Researcher: Which surface does this minibinder cover on its target, a PB1 domain-containing protein?

Target: MAKPIPTYIIKATLKDFRSPATWRRFKIKKNLPITELAYYLEIMFEMYAEHQYDFTYQSDDGLVVMVNNPEEYSMVPSFPGGPKIKYVGLNDFRLNYFNVGDEFLFRYDFGDGWEIKLKIEQLDDQNELSAKNLPRIIAGKGFGIVENVGGVDALKEFGHDLKRSDDQLNDFGTMLPEPLFDVADVFTLNYYNQDELNWRLKRLIRYYRQAYDGIEISNHAIDLIERYYPEFKLN

Starting binder: MSDRELARRIIKFFRSVTFAWSLGPERAQRIIPRFARELKEITDEEDKRLLRIAIRALKREPEDGGGGMSEEEIDEFLDILL

The two are predicted to dock like this:
């Protein structure tokens, strides 16, 4: 009999957007690298690994910003009396650094400024879901972002323009990001399919790892390993 | 192309197919010609093979509920693309 996998229940909300309110509630392993949380959030909110990201939270000593290469920020000036900002490495943290009740922020695309507010709502030490069925979305609303649309104000205008332009679907079809292009005539920011999202969480995580963590391993070498050494399959 | 760039293409491909299929099989027909053009632009035969592996990963597992494609839908899609 396998031991339960301790999980958090987290609510993730697209900040400053209510057209419609766009959020996910999900179960996730509490002992998870924080970078993996980033990849799952991207899947949940229609972010396609095209941009940099960070996590932030407020501490007693000021704002903490978790970044991939904190040494790159050693050149950022600070002013006496200005806001205190501390840059730390993403790879030094797991999700269980945070506790039930804590809130923190996922930021994606520093041009468009997408922000996902995260609240750890509950610890479930009696979770019975297997590792391959985690994370699991248990509730949600709204589609997510539109990659490169220009941020939440632009996203609101995009949704408004879709509703007004029933005779101009060709124009919006050419403005949609590639994954939405073929569904322009029925697309809406209200679209939400929980089973589809949970299926995508299982299947896409490896490609987000490749997109961000990238070791330049030859595709040919991977194919040969999987063909001749099936016990080392990279699932 | 780089493994990172291929990964991003696969992410968007999975999204295109799953979204279209969730809305009905006739929507999936709209992505086949575009994806065939993208495949023709990929000249590395090893990248093409990995794309076929990624397409097969779209397969619906018994426990997946409504997501994914049947084995027959995968085979038909690969036949059309190739």
């Amino acid at each position: 009999m396998a031991k339960p996998i301790p999980t958090y229940i987290i609510k993730a909300t697209l900040k400053d957007f209510r057209s419609p309110a766009t959020w996910r509630r999900f179960k996730i392993k509490k002992n998870l690298p924080i970078t993996e949380l980033a990849y799952y959030l991207e899947i949940m909110f229609e972010m396609y690994a095209e941009h940099q990201y960070d996590f932030t939270y407020q501490s007693d000593d000021g704002l903490v910003v978790m970044v991939n290469n904190p040494e790159e920020y050693s050149m950022v000036p600070s002013f006496p009396g200005g806001p205190k900002i501390k840059y730390v490495g993403l790879n030094d943290f797991r999700l269980n650094y945070f506790n039930v009740g804590d809130e923190f922020l996922f930021r994606y695309d520093f041009g468009d400024g997408w922000e996902i507010k995260l609240k750890i709502e509950q610890l479930d030490d009696q979770n019975e879901l297997s590792a391959k069925n985690l994370p699991r979305i248990i509730a949600g609303k709204g589609f997510g972002i539109v990659e490169n649309v220009g941020g939440v104000d632009a996203l609101k205008e995009f949704g408004h323009d879709l509703k007004r332009s029933d005779d101009q679907l060709n124009d919006f079809g050419t403005m949609l990001p590639e994954p939405l292009f073929d569904v322009a005539d029925v697309f809406t920011l209200n679209y939400y399919n929980q089973d589809e999202l949970n299926w995508r969480l299982k299947r896409l995580i490896r490609y987000y790892r490749q997109a961000y963590d990238g070791i330049e391993i030859s595709n040919h070498a991977i194919d040969l390993i999987e063909r001749y050494y099936p016990e080392f399959k990279l699932n | 192309m780089s493994d990172r760039e291929l990964a991003r293409r696969i992410i968007k491909f999975f999204r295109s197919v799953t979204f279209a299929w969730s809305l009905g099989p006739e929507r999936a027909q709209r992505i086949i010609p575009r994806f065939a053009r993208e495949l023709k632009e990929i000249t590395d035969e090893e990248d093409k093979r990995l794309l076929r592996i990624a397409i097969r990963a779209l397969k619906r597992e018994p426990e997946d509920g409504g997501g994914g494609m049947s084995e027959e839908e995968i085979d038909e899609f690969l036949d059309i693309l190739l």

Modeller: The binder's first helix lies along the target's helical stretch from Glu196 to Ala211, flanked by loops bearing Tyr48 and Phe187 and by acidic patches. All structures and binding changes here are computed, not measured.

Researcher: Taking that design as the parent, is Glu46Arg/Ile53Ala/Leu82Val better, worse or a tie?

Modeller: Better, by prediction, so it becomes the parent. Binder Glu46 has no lasting partner, whereas arginine hydrogen-bonds to the target's Ile217 backbone and touches Ile222. Ala53 grazes target Ile225, and position 82 stays unengaged. Positive charge plausibly suits this acidic region, though no mutation is isolated.

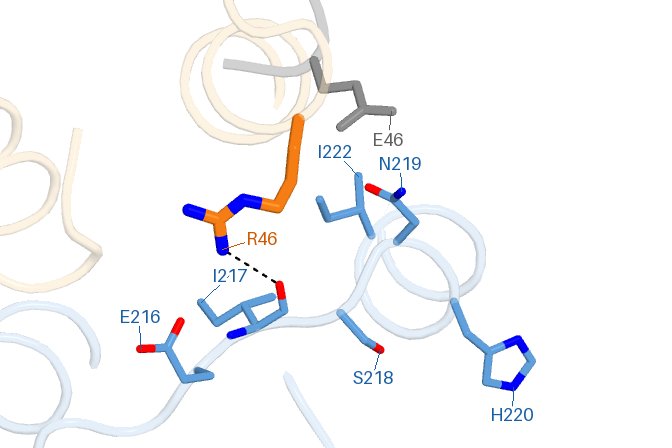
Glu46Arg near target Glu216, Ile217 and Ile222, with the old side chain gray, the new orange and target residues blue. The close-ups each come from a single predicted structure, whose polar contacts are dashed; some don't hold up in repeat predictions, and the text doesn't count them.

Researcher: Would Asp3Ser/Leu23Phe strengthen the binder's grip?

Modeller: Yes, predicted binding strengthens, and both carry forward. Serine removes a negative charge beside target Glu216 and hydrogen-bonds to it and Gln210. Phe23 keeps leucine's contacts with target Val183 and Val186 while also reaching Tyr191. Less repulsion and fuller hydrophobic packing could both contribute.

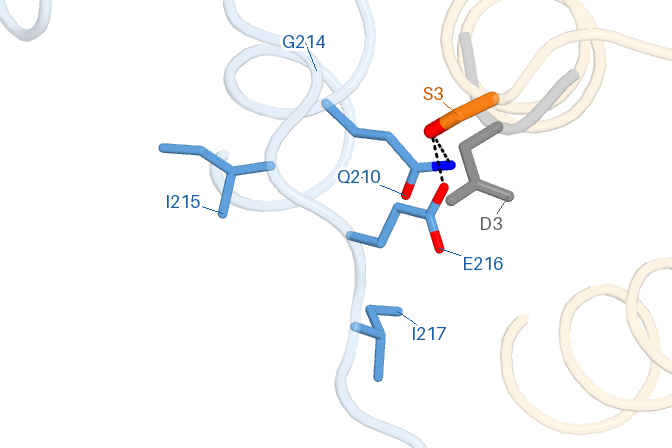
Asp3Ser beside target Gln210 and Glu216.

Researcher: Is Ile31Ala/Asp75Arg an upgrade?

Modeller: Yes, a predicted upgrade, and the new parent. Alanine reduces the hydrophobic bulk against target Asp182, while previously unengaged position 75 gains a salt bridge to target Glu231. Either may suit these acidic surroundings.

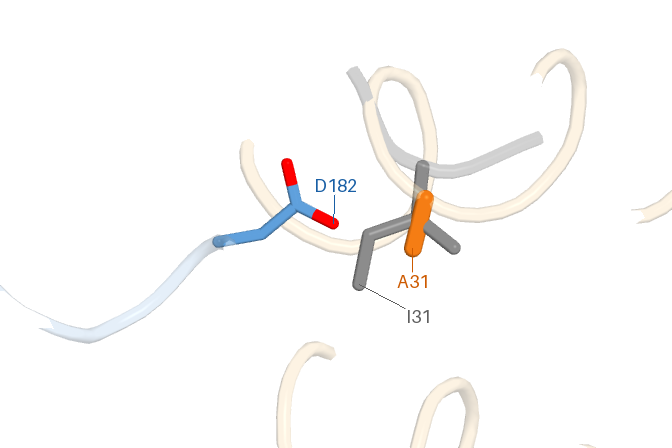
Ile31Ala beside target Asp182.

Researcher: Good or bad for binding: Ile10Gln/Glu45Val/Leu58Asn?

Modeller: Bad, the model predicts, so the parent stays. Gln10 still meets target Tyr207, but a polar amide probably suits that ring less than isoleucine. Positions 45 and 58 lose faint contacts with target Leu234 and Trp199.

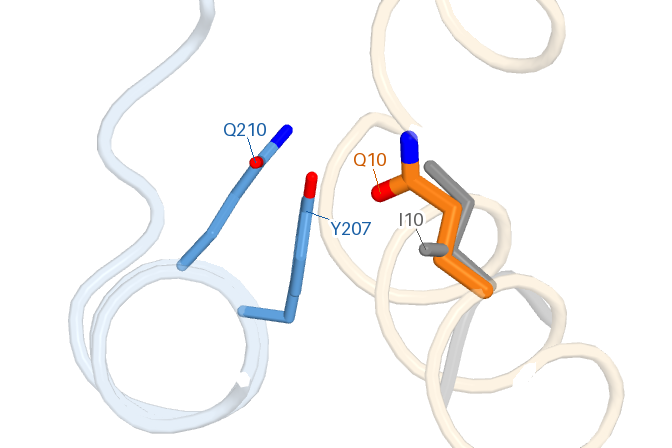
Ile10Gln beside target Tyr207 and Gln210.

Researcher: How would you tag Glu45Tyr/Arg46Tyr/Arg52Ile?

Modeller: Worse, as modelled. Tyr46 gives up arginine's salt bridge to target Glu216 and hydrogen bonds to Ile217 and Asn219, a likely cost. Tyr45 finds no partner, and position 52 trades target Leu234 for Ile225.

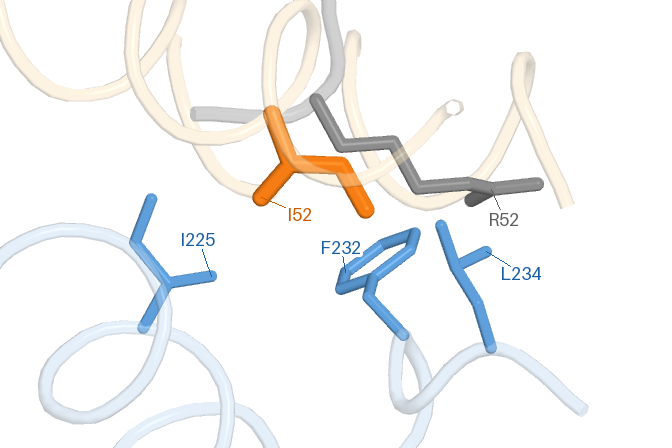
Arg52Ile among target Ile225, Phe232 and Leu234.

Researcher: Does Arg27Ala/Ala53Val/Asp79Asn tighten the hold?

Modeller: Yes, predicted binding is far stronger, making this the parent. Ala27 surrenders the salt bridge to target Asp185, but binder Arg30 takes it over, and binder Arg34 gains one with target Glu178. Position 53 moves from target Ile225 to Ile222, a reasonable match for valine, while 79 stays unengaged. The credit cannot be divided.

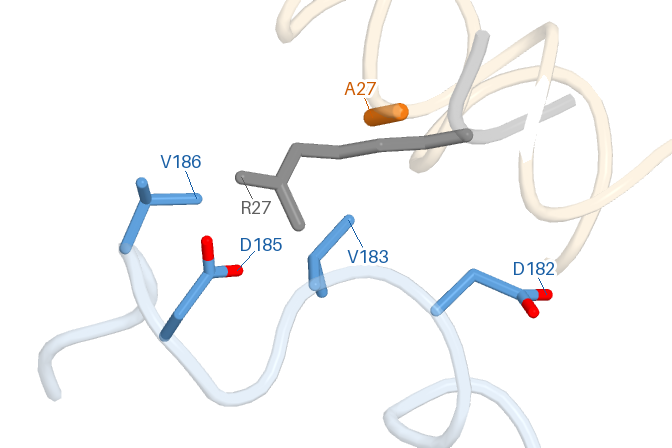
Arg27Ala near target Asp182, Asp185 and Val186.

Researcher: Would Ser22Asn/Ala57Val count as an upgrade?

Modeller: No, a large predicted downgrade. Asn22 keeps serine's hydrogen bond to target Tyr191 and adds Glu196, but position 57 loses its backbone bond to target Arg203 and the binder shifts. Either larger side chain may be hard to accommodate.

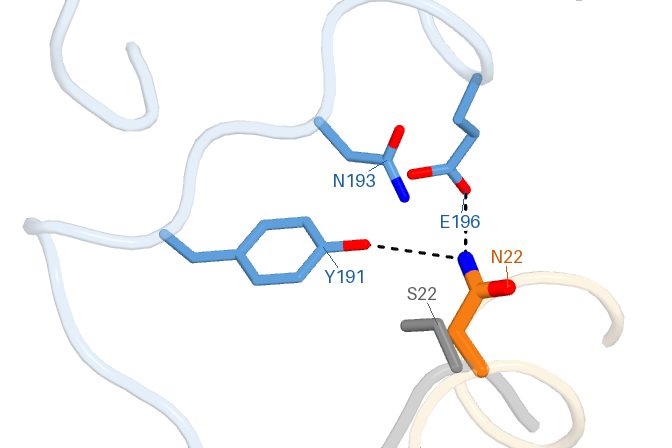
Ser22Asn among target Tyr191, Asn193 and Glu196.

Researcher: Is Ser22Asn/Arg52Lys good or bad?

Modeller: Very bad, by prediction. Asn22 adds target Asn193 to its Tyr191 contact, while Lys52 abandons the salt bridge with target Glu226 for Phe232 and Lys233. Binder Arg30 also loses its salt bridge, and the new hydrogen bonds apparently don't compensate.

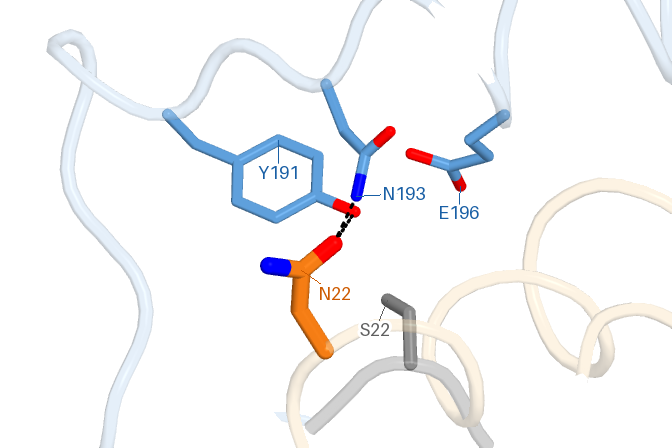
Ser22Asn with target Tyr191, Asn193 and Glu196.

Researcher: Better, worse or tied: Arg4Met/Ala31Gly/Arg34Lys?

Modeller: Predicted worse. Methionine cannot reproduce Arg4's hydrogen bonds to the target backbone at Ala211 and Tyr212. Lys34 keeps the bridge to target Glu178 but loses Asp182 and Phe181. Gly31 only skims target Asp182 and may loosen its own helix.

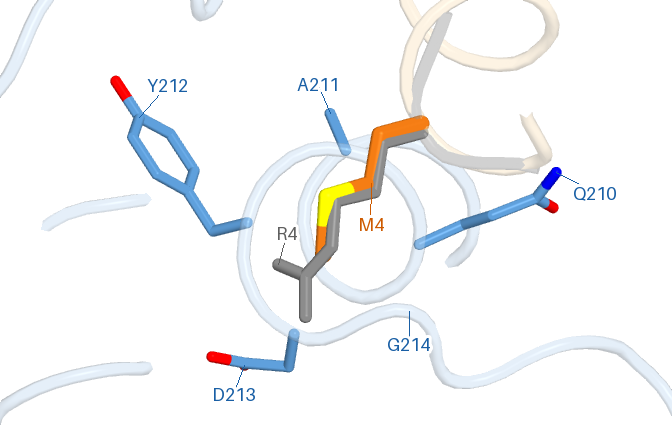
Arg4Met near target Ala211, Tyr212 and Gly214.

Researcher: Would Arg4Pro/Ser22Asn/Gly66Lys improve the grip?

Modeller: No, the predicted grip is far weaker. Pro4 touches target Ala211 without arginine's hydrogen bonds, Asn22 retains target Tyr191, and position 66 remains unengaged. Every variant with Asn22 fares much worse, which casts suspicion on it, though it never appears alone.

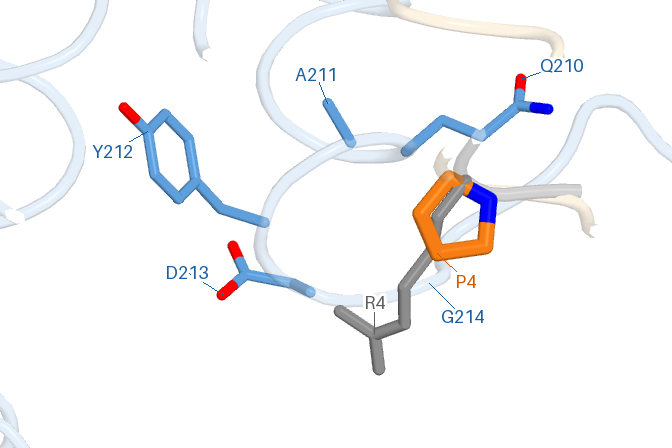
Arg4Pro near target Ala211, Tyr212 and Asp213.

Researcher: Is Ala7His/Val53Lys a step up?

Modeller: No, a large step down in the prediction. His7 meets the same target residues as alanine, Tyr207, Gln210 and Ala211, but binder Ser3 and Arg4 lose hydrogen bonds, suggesting crowding. Lys53 loses valine's hydrophobic contact with target Ile222 and just brushes Tyr207.

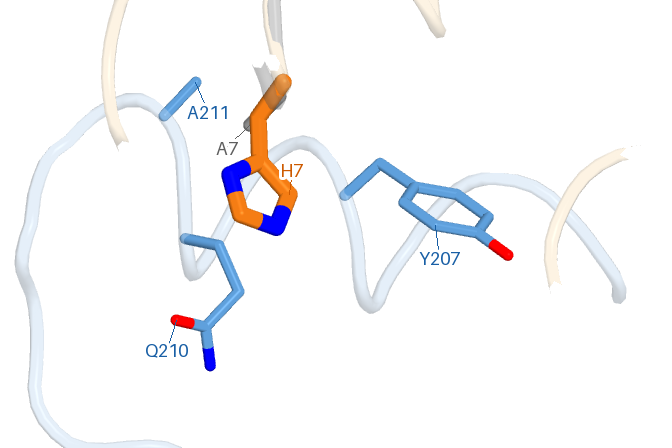
Ala7His against target Tyr207, Gln210 and Ala211.

Researcher: Good or bad: Ala7Lys/Arg15Gln/Gly65Gln?

Modeller: Very bad, as computed. Of alanine's target partners, Lys7 keeps only Gln210. Gln15 hydrogen-bonds to target Glu46 but forfeits arginine's salt bridges to it and Glu196, perhaps outweighing any relief from repulsion by target Arg200. Gln65 swaps a backbone bond to target Asn193 for contact with Asp195.

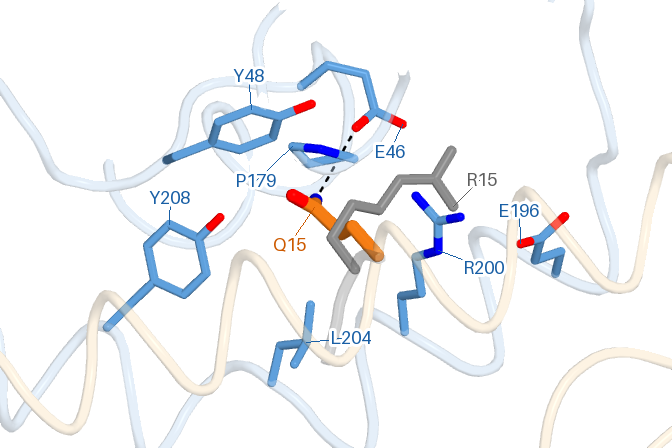
Arg15Gln among target Glu46, Tyr48, Glu196 and Arg200.

Researcher: Which tag fits Arg4Pro/Phe19His?

Modeller: Far worse, in a different predicted pose. Phe19 nestles among target Phe143, Leu180, Val183, Phe187 and Tyr191. The more polar histidine leaves that hydrophobic pocket and hydrogen-bonds to target Glu46, while Pro4 loses touch with the target.

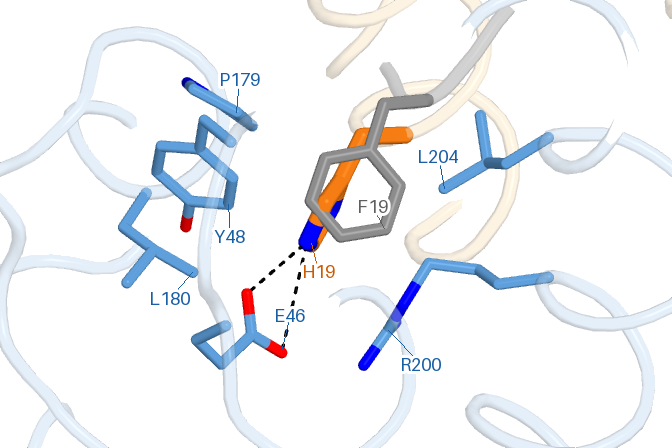
Phe19His near target Glu46, Pro179 and Arg200, with the old binder laid onto the new pose.

Researcher: Would Phe19His/Val53Ala bind more strongly?

Modeller: No, far more weakly by prediction, again in another pose. His19 leaves the pocket for target Glu46, and Ala53 loses target Ile222. Since earlier parents tolerate Ala53, histidine is the likelier cause of the rearrangement.

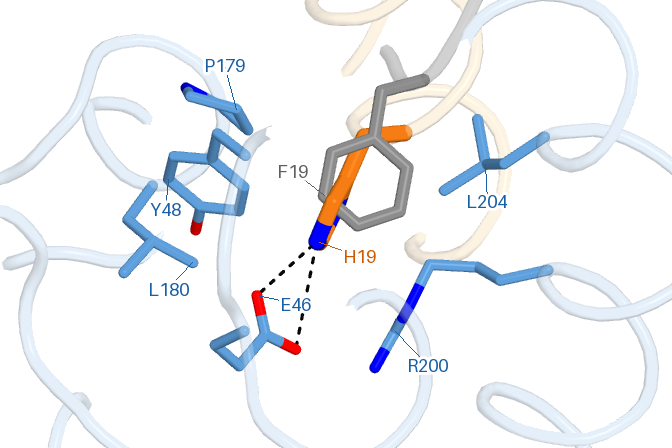
Phe19His near target Glu46, Pro179 and Leu204, with the old binder laid onto the new pose.

Researcher: Is Leu6Ala/Phe35Arg/Leu78Ala an upgrade?

Modeller: No, a large predicted downgrade. Ala6 loses a faint contact with target Gln210, and Ala78 gains target Phe232. Where Phe35 grazes target Asp182, arginine bridges to it and Glu178, though binder Arg34 loses its Glu178 bridge. These contacts hardly explain the drop; removing three large hydrophobic side chains may undermine the binder's core.

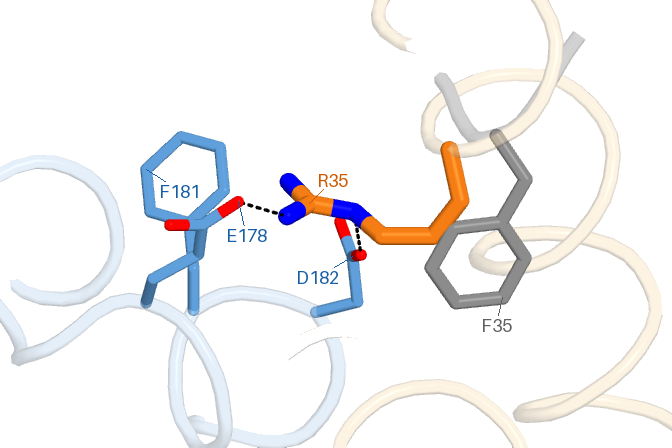
Phe35Arg near target Glu178, Phe181 and Asp182.

Researcher: For binding, is Arg34Glu/Val53Ile/Lys59Arg good or bad?

Modeller: Very bad, by prediction, and the placement is too uncertain to read new contacts. In the parent, Val53 meets target Ile222, Lys59 skims Trp199, and Arg34 pairs with target Glu178 and Asp182. Glutamate would be expected to repel those acids.

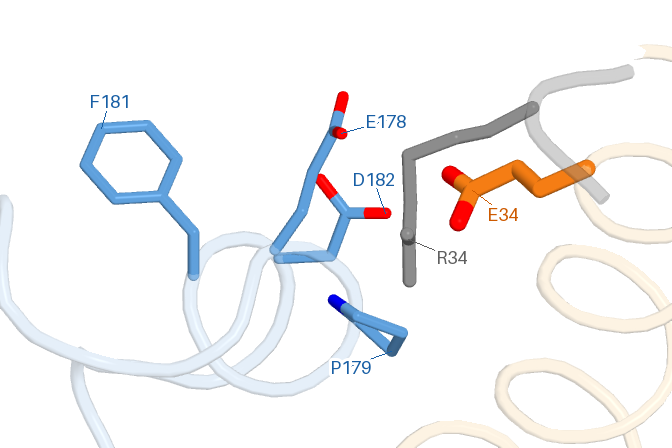
Arg34Glu near target Glu178 and Asp182.

Researcher: Is Arg15Asp/Phe19His better, worse or a tie?

Modeller: Far worse in the model. The binder shifts, and neither position keeps a lasting contact. Aspartate reverses the charge that pairs with target Glu46 and Glu196, while histidine again vacates the pocket, so both plausibly contribute.

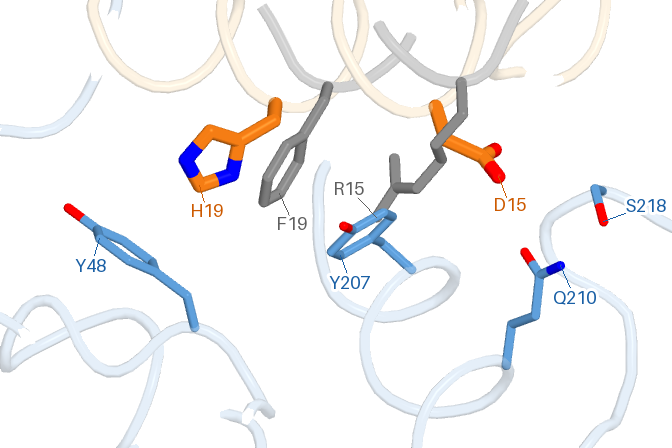
Arg15Asp/Phe19His with target Tyr48, Tyr207, Gln210 and Ser218, the old binder laid onto the new pose.

Researcher: Which design comes out best?

Modeller: The parent established by Arg27Ala/Ala53Val/Asp79Asn. It is predicted to bind far better than the start, with a confidently modelled interface, and carries Asp3Ser/Leu23Phe/Arg27Ala/Ile31Ala/Glu46Arg/Ile53Val/Asp75Arg/Asp79Asn/Leu82Val.

Final binder: MSSRELARRIIKFFRSVTFAWSFGPEAAQRAIPRFARELKEITDERDKRLLRVAIRALKREPEDGGGGMSEEEIREFLNILV

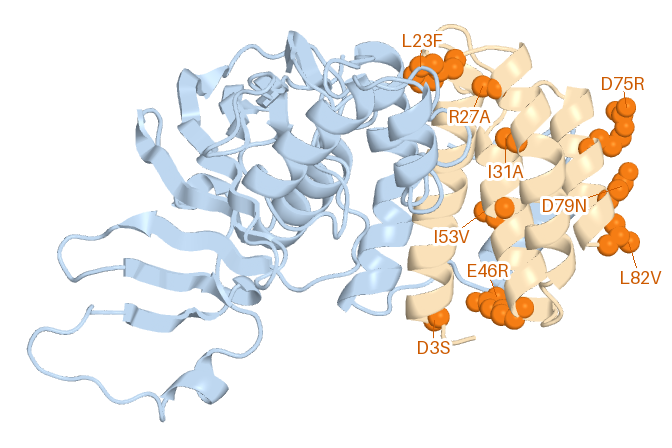
The final complex, target pale blue and binder pale orange, with side chains that differ from the start as orange spheres.

Researcher: What does this target want from a binder?

Modeller: The predictions favor a hydrophobic first-helix face: Phe19 in the target's pocket, Phe23 beside it, and Ile10, Ile11 and Phe14 along the target helix bearing Trp199 and Tyr207. Binder Val53 adds contact with target Ile222.

They favor arginine at binder positions 15, 30, 34, 46 and 52, facing target acids, and at 4, bonding to target backbone. Small residues seem to suit binder positions 7, 22 and 57, as does uncharged serine at 3, beside target Glu216.

With mutations always coming in groups, these preferences are inferences. The predictions argue against histidine at binder position 19, bulk at 7, asparagine at 22, acids at 15 or 34, and sacrificing the binder's large hydrophobic side chains for extra salt bridges.